Student: The target is a phage portal protein, or possibly one domain of it: MELSQVVDDLSFFLPENVEETEEVALPVSRRFKDKEGKVIPFRFKAISTARVEEIEKMCMEPVYTGSRKKKIGEQLNNARYMALIAVETTLYPNFRSAELRKAYKQQDPIDVAKKMLHVAGEYAEWLKAANEVNGFDDTLEDLEEAAKN

The starting minibinder is: DDDDDDDDDDDIAKRIFFDFFLRPLVDKFQELLRRVRETGTITEYELNLLRLLYARLRRNEGIAKFFDPSLYRAFERFEELEAEVEYLRERQ

Here is the predicted structure of the unmutated complex.
């Protein structure tokens, strides 16, 4: 049988023929400048679906009755989830580095990021950039576009 | 004396998440529900958008309802609307 005569050729989807994702440089704040006074962009790279699933599991929290007496389920801590996604997505600065953890006196990379990005708009821009790099469609604009179809 | 506990930092992070990612969705969801109630009509686009907004807000309902308690009633209004739409479609 000659499979080349079948309509759907899968060779383009084989791992050796699929391009890897690229690094993206995005400015998060003008407060980070090099010695020449130029703004230093953060560098990002999308993380794998498998890693997103792992991070989701790490951010599940128990749900209790109103008195906290009985666990009735679990829910995702979305604020922590987005922060961990952003940490993993950020290649530069590396918030997991020992150097930054020492400089900011924080062990948790999220807390390093909170200290470095202490202006709320910077922190929010960082989360937004990470979401965009991973292709998440979380904004109102994205949903409005989706609703047209 | 718990002035240095992590709960304050978590609340700030949840507030930022709400203000930047959820509040625009909440505002639009309630705006559309109000408009549909006032006009008595709904377009296919508006229904699709309400469905997408509802799904996103339900995924985050703990934070969303904490910062905007009116969502308790807004979710009920949408669920009633969805049931009404389904009823009318079945009678065609």
């Amino acid at each position: 049988m000659e499979l080349s005569q079948v309509v759907d050729d899968l060779s383009f989807f084989l791992p050796e023929n699929v391009e890897e994702t690229e690094e993206v440089a995005l400015p998060v704040s003008r407060r980070f400048k090099d010695k020449e006074g130029k703004v230093i962009p953060f560098r990002f790279k999308a993380i794998s679906t498998a890693r997103v699933e792992e991070i989701e599991k790490m951010c599940m929290e128990p749900v209790y009755t109103g008195s906290r007496k009985k666990k009735i389920g679990e829910q995702l801590n979305n604020a922590r989830y987005m922060a961990l996604i952003a940490v993993e997505t950020t290649l530069y600065p590396n918030f997991r580095s020992a150097e930054l953890r020492k400089a900011y006196k924080q062990q948790d990379p999220i807390d390093v990021a909170k200290k470095m990005l202490h202006v709320a708009g910077e922190y929010a821009e960082w989360l937004k950039a990470a979401n965009e790099v991973n292709g998440f469609d979380d904004t109102l604009e994205d949903l409005e576009e989706a609703a047209k179809n | 004396d718990d002035d240095d506990d992590d709960d304050d930092d978590d609340d700030i992070a949840k507030r930022i998440f709400f203000d930047f990612f959820l509040r625009p969705l909440v505002d639009k969801f309630q705006e559309l529900l109000r408009r549909v109630r006032e006009t008595g009509t709904i377009t296919e686009y508006e229904l699709n958008l309400l469905r997408l907004l509802y799904a996103r807000l339900r995924r985050n309902e703990g934070i969303a309802k904490f910062f905007d308690p009116s969502l308790y009633r807004a979710f009920e209004r949408f669920e009633e609307l969805e049931a009404e739409v389904e009823y009318l479609r079945e009678r065609q």

Tutor: Every structure and every claim about binding here comes from computer prediction, not measurement.

Student: The first step is F21N in the binder. What happens?

Tutor: Predicted affinity decreases. The binder's F21, in the loop after the first helix, rests against the target's L127 and K128. With asparagine there, the binder cannot be placed reliably, so no new contacts can be read. A small polar amide may be a poor substitute for a ring against those hydrocarbon chains. We keep the starting design.

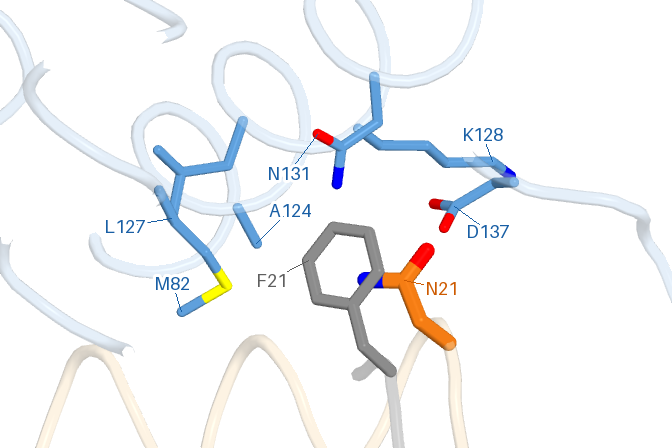
F21N near the target's L127 and K128, with the old side chain in gray, the new one in orange and target residues in blue. Throughout, dashed lines are the polar contacts of just the one model drawn; the description keeps to bonds found in a majority of the models.

Student: What about F20M+V36A+E61R?

Tutor: That combination is expected to hurt, and we drop it. The binder's loop residue F20 lies against the target's A124, while its V36 in the second helix and E61 in the third make no lasting contact. The variant's position on the target is uncertain, and the loss cannot be assigned to any one change.

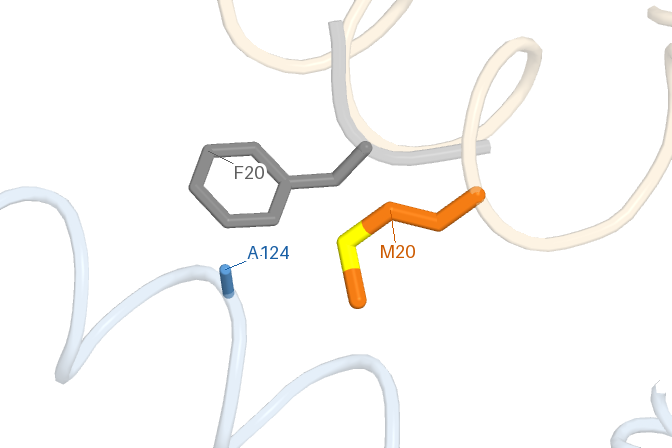
F20M beside the target's A124.

Student: And N60A, in the third helix?

Tutor: It is expected to help, giving a new best design so far. The binder's N60 touches the target's N78 and hydrogen-bonds to it. Alanine keeps the touch without the bond, so that bond appears dispensable. Perhaps a smaller side chain fits more easily, or alanine's preference for helices steadies the binder.

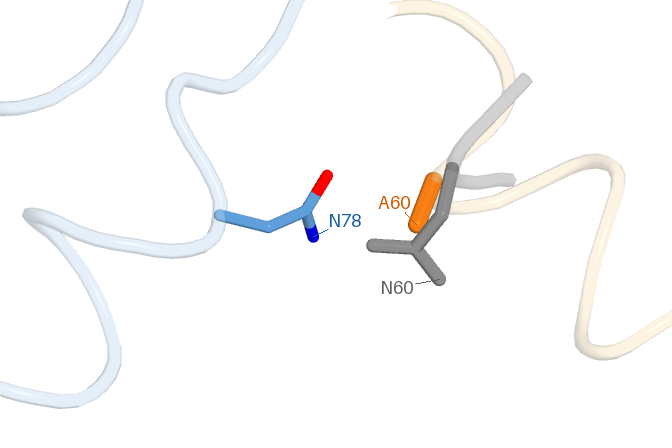
N60A beside the target's N78.

Student: With A60 in place, how does I16V fare?

Tutor: It is predicted to destabilize the complex, so isoleucine stays. In the binder's first helix, I16 meets the target's A120 and Y123. Valine, one carbon smaller, meets A124 instead, and the binder's F17 loses the target's A79. The extra reach of isoleucine probably helps seat this helix.

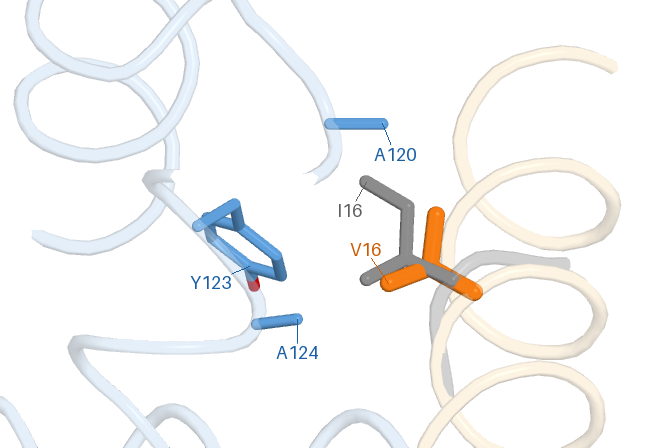
I16V with the target's A120, Y123 and A124.

Student: Next is K14N+F20M+A60S.

Tutor: Predicted affinity increases, and this becomes the best design so far. The binder's K14, in the first helix, only grazes the target's N77 and A79, whereas N14 hydrogen-bonds to the A79 backbone. Its F20 lies on the target's G121 and A124, while the flexible M20 reaches N131. Its S60 restores a hydrogen bond to the target's N78.

The binder also shifts. Its D9 now touches the target's K114, and its D6 forms a salt bridge with that lysine, though close to the like-charged D111. Meanwhile the binder's I16 leaves the target's A120 and Y123, and its F17 leaves A79. The new polar pairings may outweigh those losses, but no single change can take the credit.

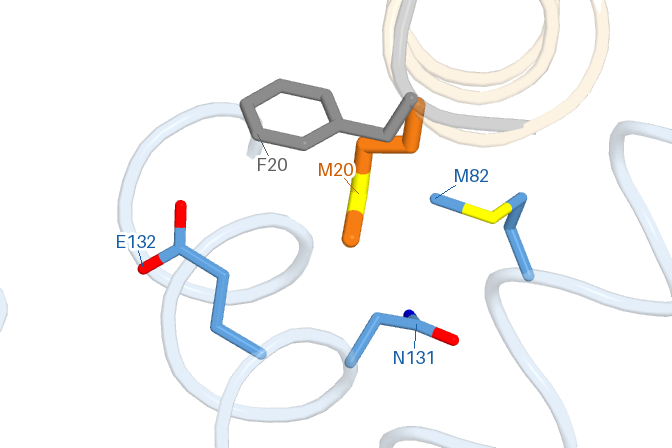
F20M with the target's M82, N131 and E132, the old binder overlaid on the new pose.

Student: What does Y45N+L49W+R58K do in the third helix?

Tutor: It is expected to hurt badly and is discarded. The binder's Y45 covers the target's A147 and K148, while N45 offers only a hydrogen bond to the K148 backbone. Its L49 nestles against the target's L143, E144 and A147, but the bulkier W49 misses L143. Shortening the binder's R58 to lysine removes a faint contact with the target's Q75, and the salt bridge from the binder's K28 to the target's E144 also goes. Poorer packing along the target's last helix is a plausible cause.

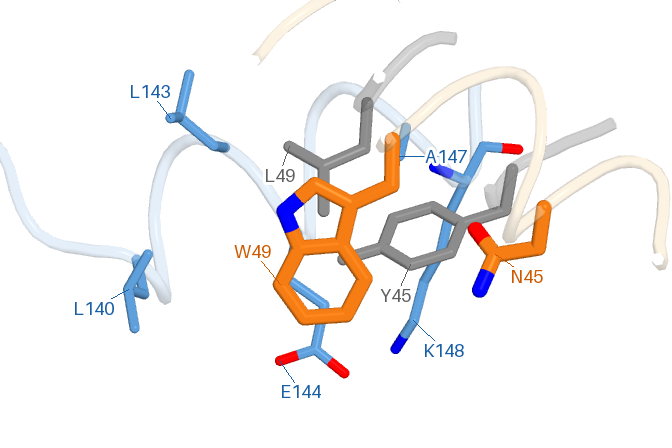
L49W and Y45N with the target's L140, L143, E144, A147 and K148.

Student: How about F21W?

Tutor: Predicted affinity decreases sharply, so it is not kept. In the current pose, the binder's F21 sits against the target's hydrophobic M82 and F136. Tryptophan contacts K128 instead, and the binder's F17 loses the target's L76. The larger ring may not fit the same space.

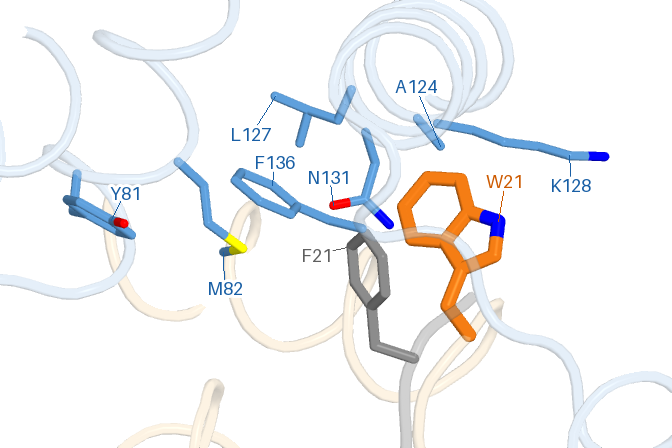
F21W among target residues including M82, K128 and F136.

Student: And K28E+L49V+I63R?

Tutor: This set is predicted to destabilize the complex greatly, and we leave it behind. In the binder's second helix, K28 lies on the target's L140 and forms a salt bridge with E144. Glutamate still touches L140 but puts negative beside negative. The binder's shorter V49 keeps only the target's A147, losing L143 and E144. In the third helix, the binder's I63 touches the target's N78, whereas R63 touches N77 and pairs with the target's E61.

Elsewhere, the binder's L25 gains the target's L143, but its D6 loses the bridge to K114. Charge repulsion and thinner packing could both contribute.

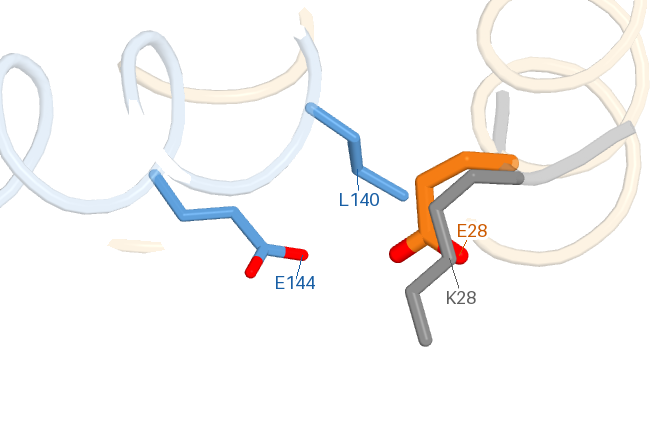
K28E beside the target's L140 and E144.

Student: What comes of F17T, in the first helix?

Tutor: A large decrease in predicted affinity, so F17 stays. This binder ring spans the target's L76, N78, Y81 and M82. Threonine only brushes N78, M82 and L127. The binder moves, its L25 picking up the target's L143 while its D6 and D9 leave K114. This largely hydrophobic patch seems to need a broad nonpolar side chain.

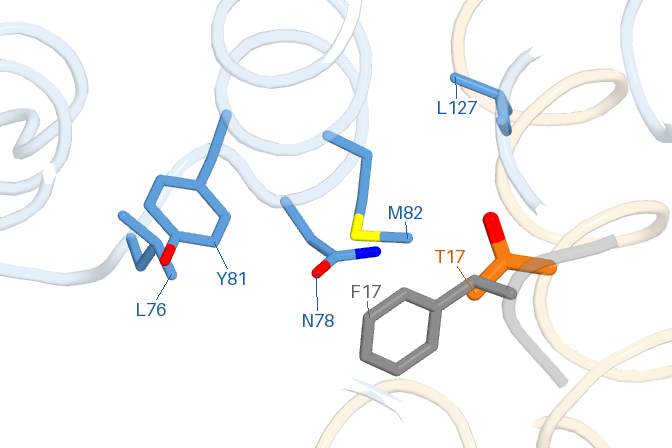
F17T with the target's L76, N78, Y81, M82 and L127.

Student: What about I63Y?

Tutor: It is expected to hurt considerably, and I63 is retained. Either binder side chain touches the target's N78, so the local contacts explain little. The pose changes, however. The binder's F21 and L52 gain the target's K128 and L143 respectively, while its D6 and D9 lose K114. Accommodating the ring may displace the binder.

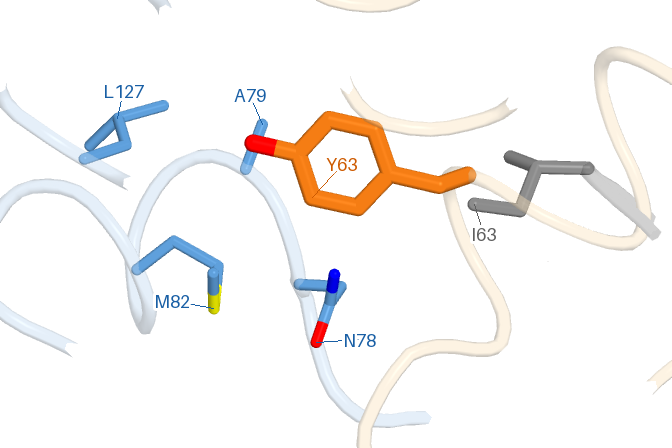
I63Y with the target's N78, A79, M82 and L127.

Student: And L52K, in the third helix?

Tutor: That is predicted to destabilize the complex substantially, so we keep leucine. Both binder residues contact the target's A146 and A147, but those methyl groups offer nothing to balance lysine's charge, which is a likely cost. The binder shifts too, again taking its D6 and D9 away from the target's K114.

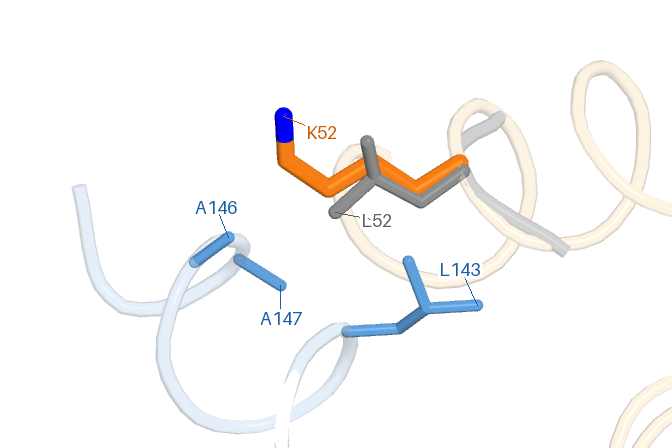
L52K with the target's L143, A146 and A147, the old binder overlaid on the new pose.

Student: The next step is D9G+I16T+G62A.

Tutor: Predicted affinity is about the same, and the best design so far stands. The binder's D9 rests on the target's K114 and Y123, which glycine scarcely reaches. Its I16 contacts the target's M82, A124, L127 and K128, while T16 keeps only M82 and K128. Neither glycine nor alanine at binder position 62 makes a steady contact.

The binder's R59 loses a backbone hydrogen bond to the target's L76. However, its I12 gains the target's A120 and Y123, and its M20 gains K128, so neighbors may be making up for the smaller side chains.

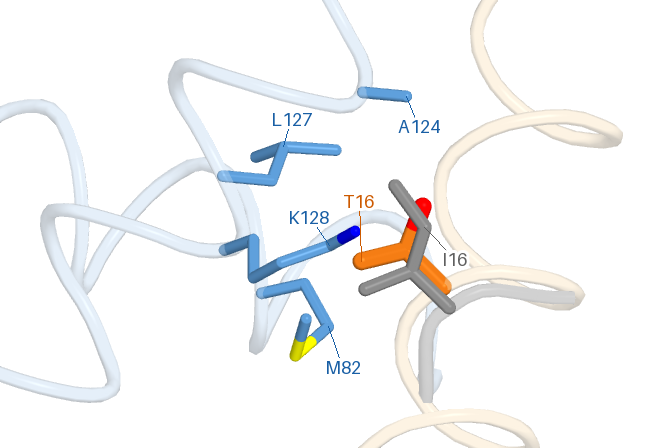
I16T with the target's M82, A124, L127 and K128.

Student: How does D9N+A13P+L25F do?

Tutor: Predicted affinity decreases steeply, and none of it carries forward. The binder's N9 gives up the target's K114 and Y123. Its A13 touches the target's A79, whereas P13 touches K114. In the second helix, F25 keeps leucine's contacts with the target's T139 and L140 and adds L143.

As the binder shifts, its M20 gains the target's A124 and K128 and its L52 gains L143, but its D6 loses K114 and its D10 loses A79. Proline lacks the backbone hydrogen a helix needs, so a distorted first helix is one possible cause, though it is not tested alone.

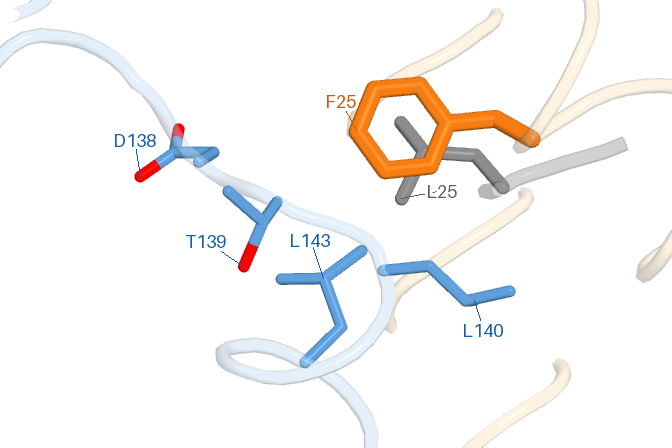
L25F with the target's D138, T139, L140 and L143.

Student: What happens with F21P?

Tutor: It is predicted to stabilize the complex greatly, making a new best design so far. The binder's F21 contacts the target's M82 and F136, while P21 lies against D137 and T139. The binder's M20 leaves the target's N131 and takes over F136, and its L25 and L52 both gain L143. Its I16 gives up the target's M82, and its L25 gives up T139.

Proline restricts the backbone, and here it sits in a loop. It may hold a shape that seats the neighboring hydrophobic residues better, which neither asparagine nor tryptophan would enforce.

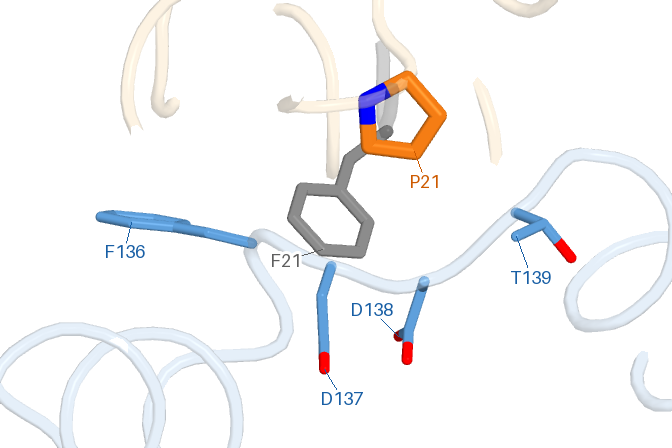
F21P with the target's F136, D137, D138 and T139, the old binder overlaid on the new pose.

Student: Building on P21, what about I16V+Q30H+R56E?

Tutor: These changes are expected to hurt severely and are set aside. The binder's I16 lies against the target's A124, L127 and K128, and its Q30, in the second helix, has no stable contact. Its R56, in the third, rests on the target's F136 and hydrogen-bonds to that residue's backbone. No dependable pose emerges for the variant. Glutamate cannot donate a hydrogen bond as arginine does, and valine is already unfavorable alone in an earlier design, so either could contribute.

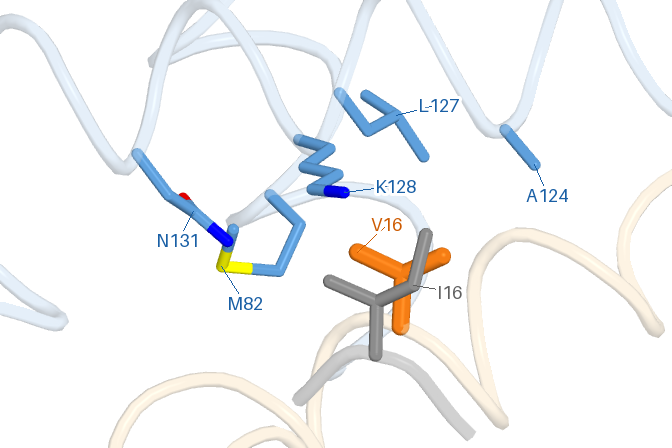
I16V with the target's M82, A124, L127, K128 and N131.

Student: And D9N+D10S+K28E?

Tutor: Predicted affinity decreases a great deal, so we drop them. The binder's D9 touches the target's K114 and Y123, its D10 touches A79 and forms a salt bridge with K114, and its K28 lies on L140. The variant's placement is too uncertain to describe. It removes negative charge near the target's K114 and adds some near E144, and both could be costly.

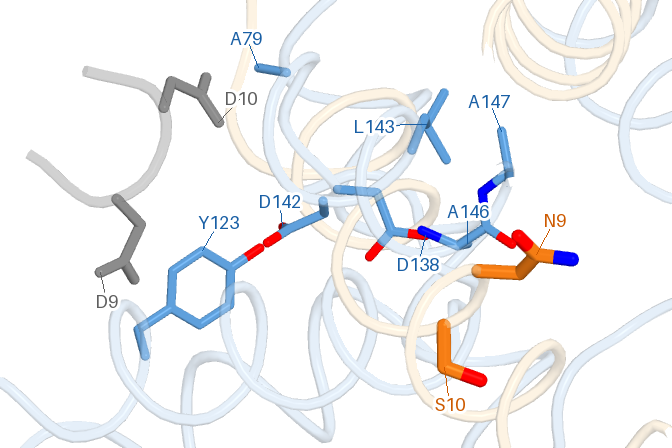
D10S and D9N with target residues including A79 and Y123, the variant overlaid on the earlier design's pose.

Student: What does F18Y do?

Tutor: It is expected to make little difference, so F18 remains. This residue in the binder's first helix just skims the target's N78, and tyrosine's hydroxyl adds a hydrogen bond to it. That bond may simply replace one to water.

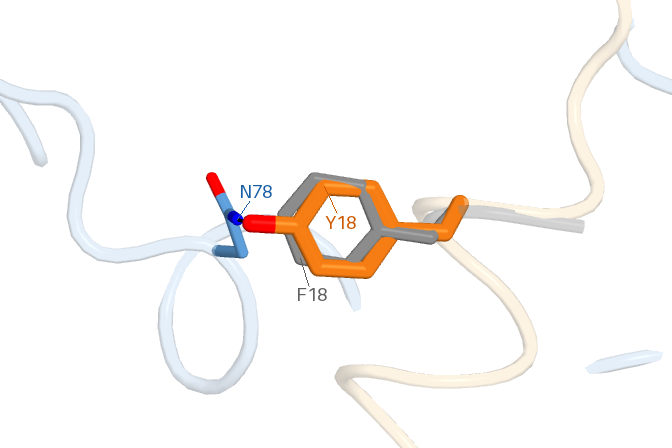
F18Y beside the target's N78.

Student: Which design is best overall?

Tutor: The one carrying K14N+F20M+F21P+N60S. Its predicted affinity is far higher than at the start, and its interface is modelled with confidence.

Its sequence is: DDDDDDDDDDDIANRIFFDMPLRPLVDKFQELLRRVRETGTITEYELNLLRLLYARLRRSEGIAKFFDPSLYRAFERFEELEAEVEYLRERQ

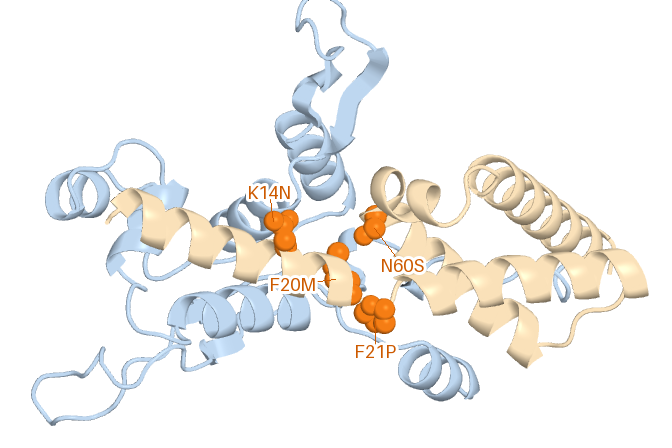
The whole final complex, with the target in pale blue, the binder in pale orange and side chains that differ from the start as orange spheres.

Student: So what does this target want from a binder?

Tutor: The predictions favor hydrophobic cover in two regions. In one, the binder's F17 spreads over the target's L76, N78, Y81 and M82, its I16 meets A124, L127 and K128, and its M20 lies on M82 and F136, next to a rigid proline at binder position 21. In the other, the binder's L25, Y45, L49 and L52 line the target's last helix from L140 to K148.

Polar groups complete the modelled interface, though their individual worth is less certain. The binder's acidic D6 and D10 pair with the target's K114. Its N48, R56 and R59 hydrogen-bond to the target's backbone at A147, F136 and I47 respectively. Binder position 60 does well with a small side chain.

The predictions argue against shrinking the binder's F17, trimming its I16 to valine, putting asparagine or tryptophan at 21, lysine at 52 or tyrosine at 63. More tentatively, since these appear only in combinations, they disfavor glutamate at 28 or 56, replacing L49, and proline within the first helix.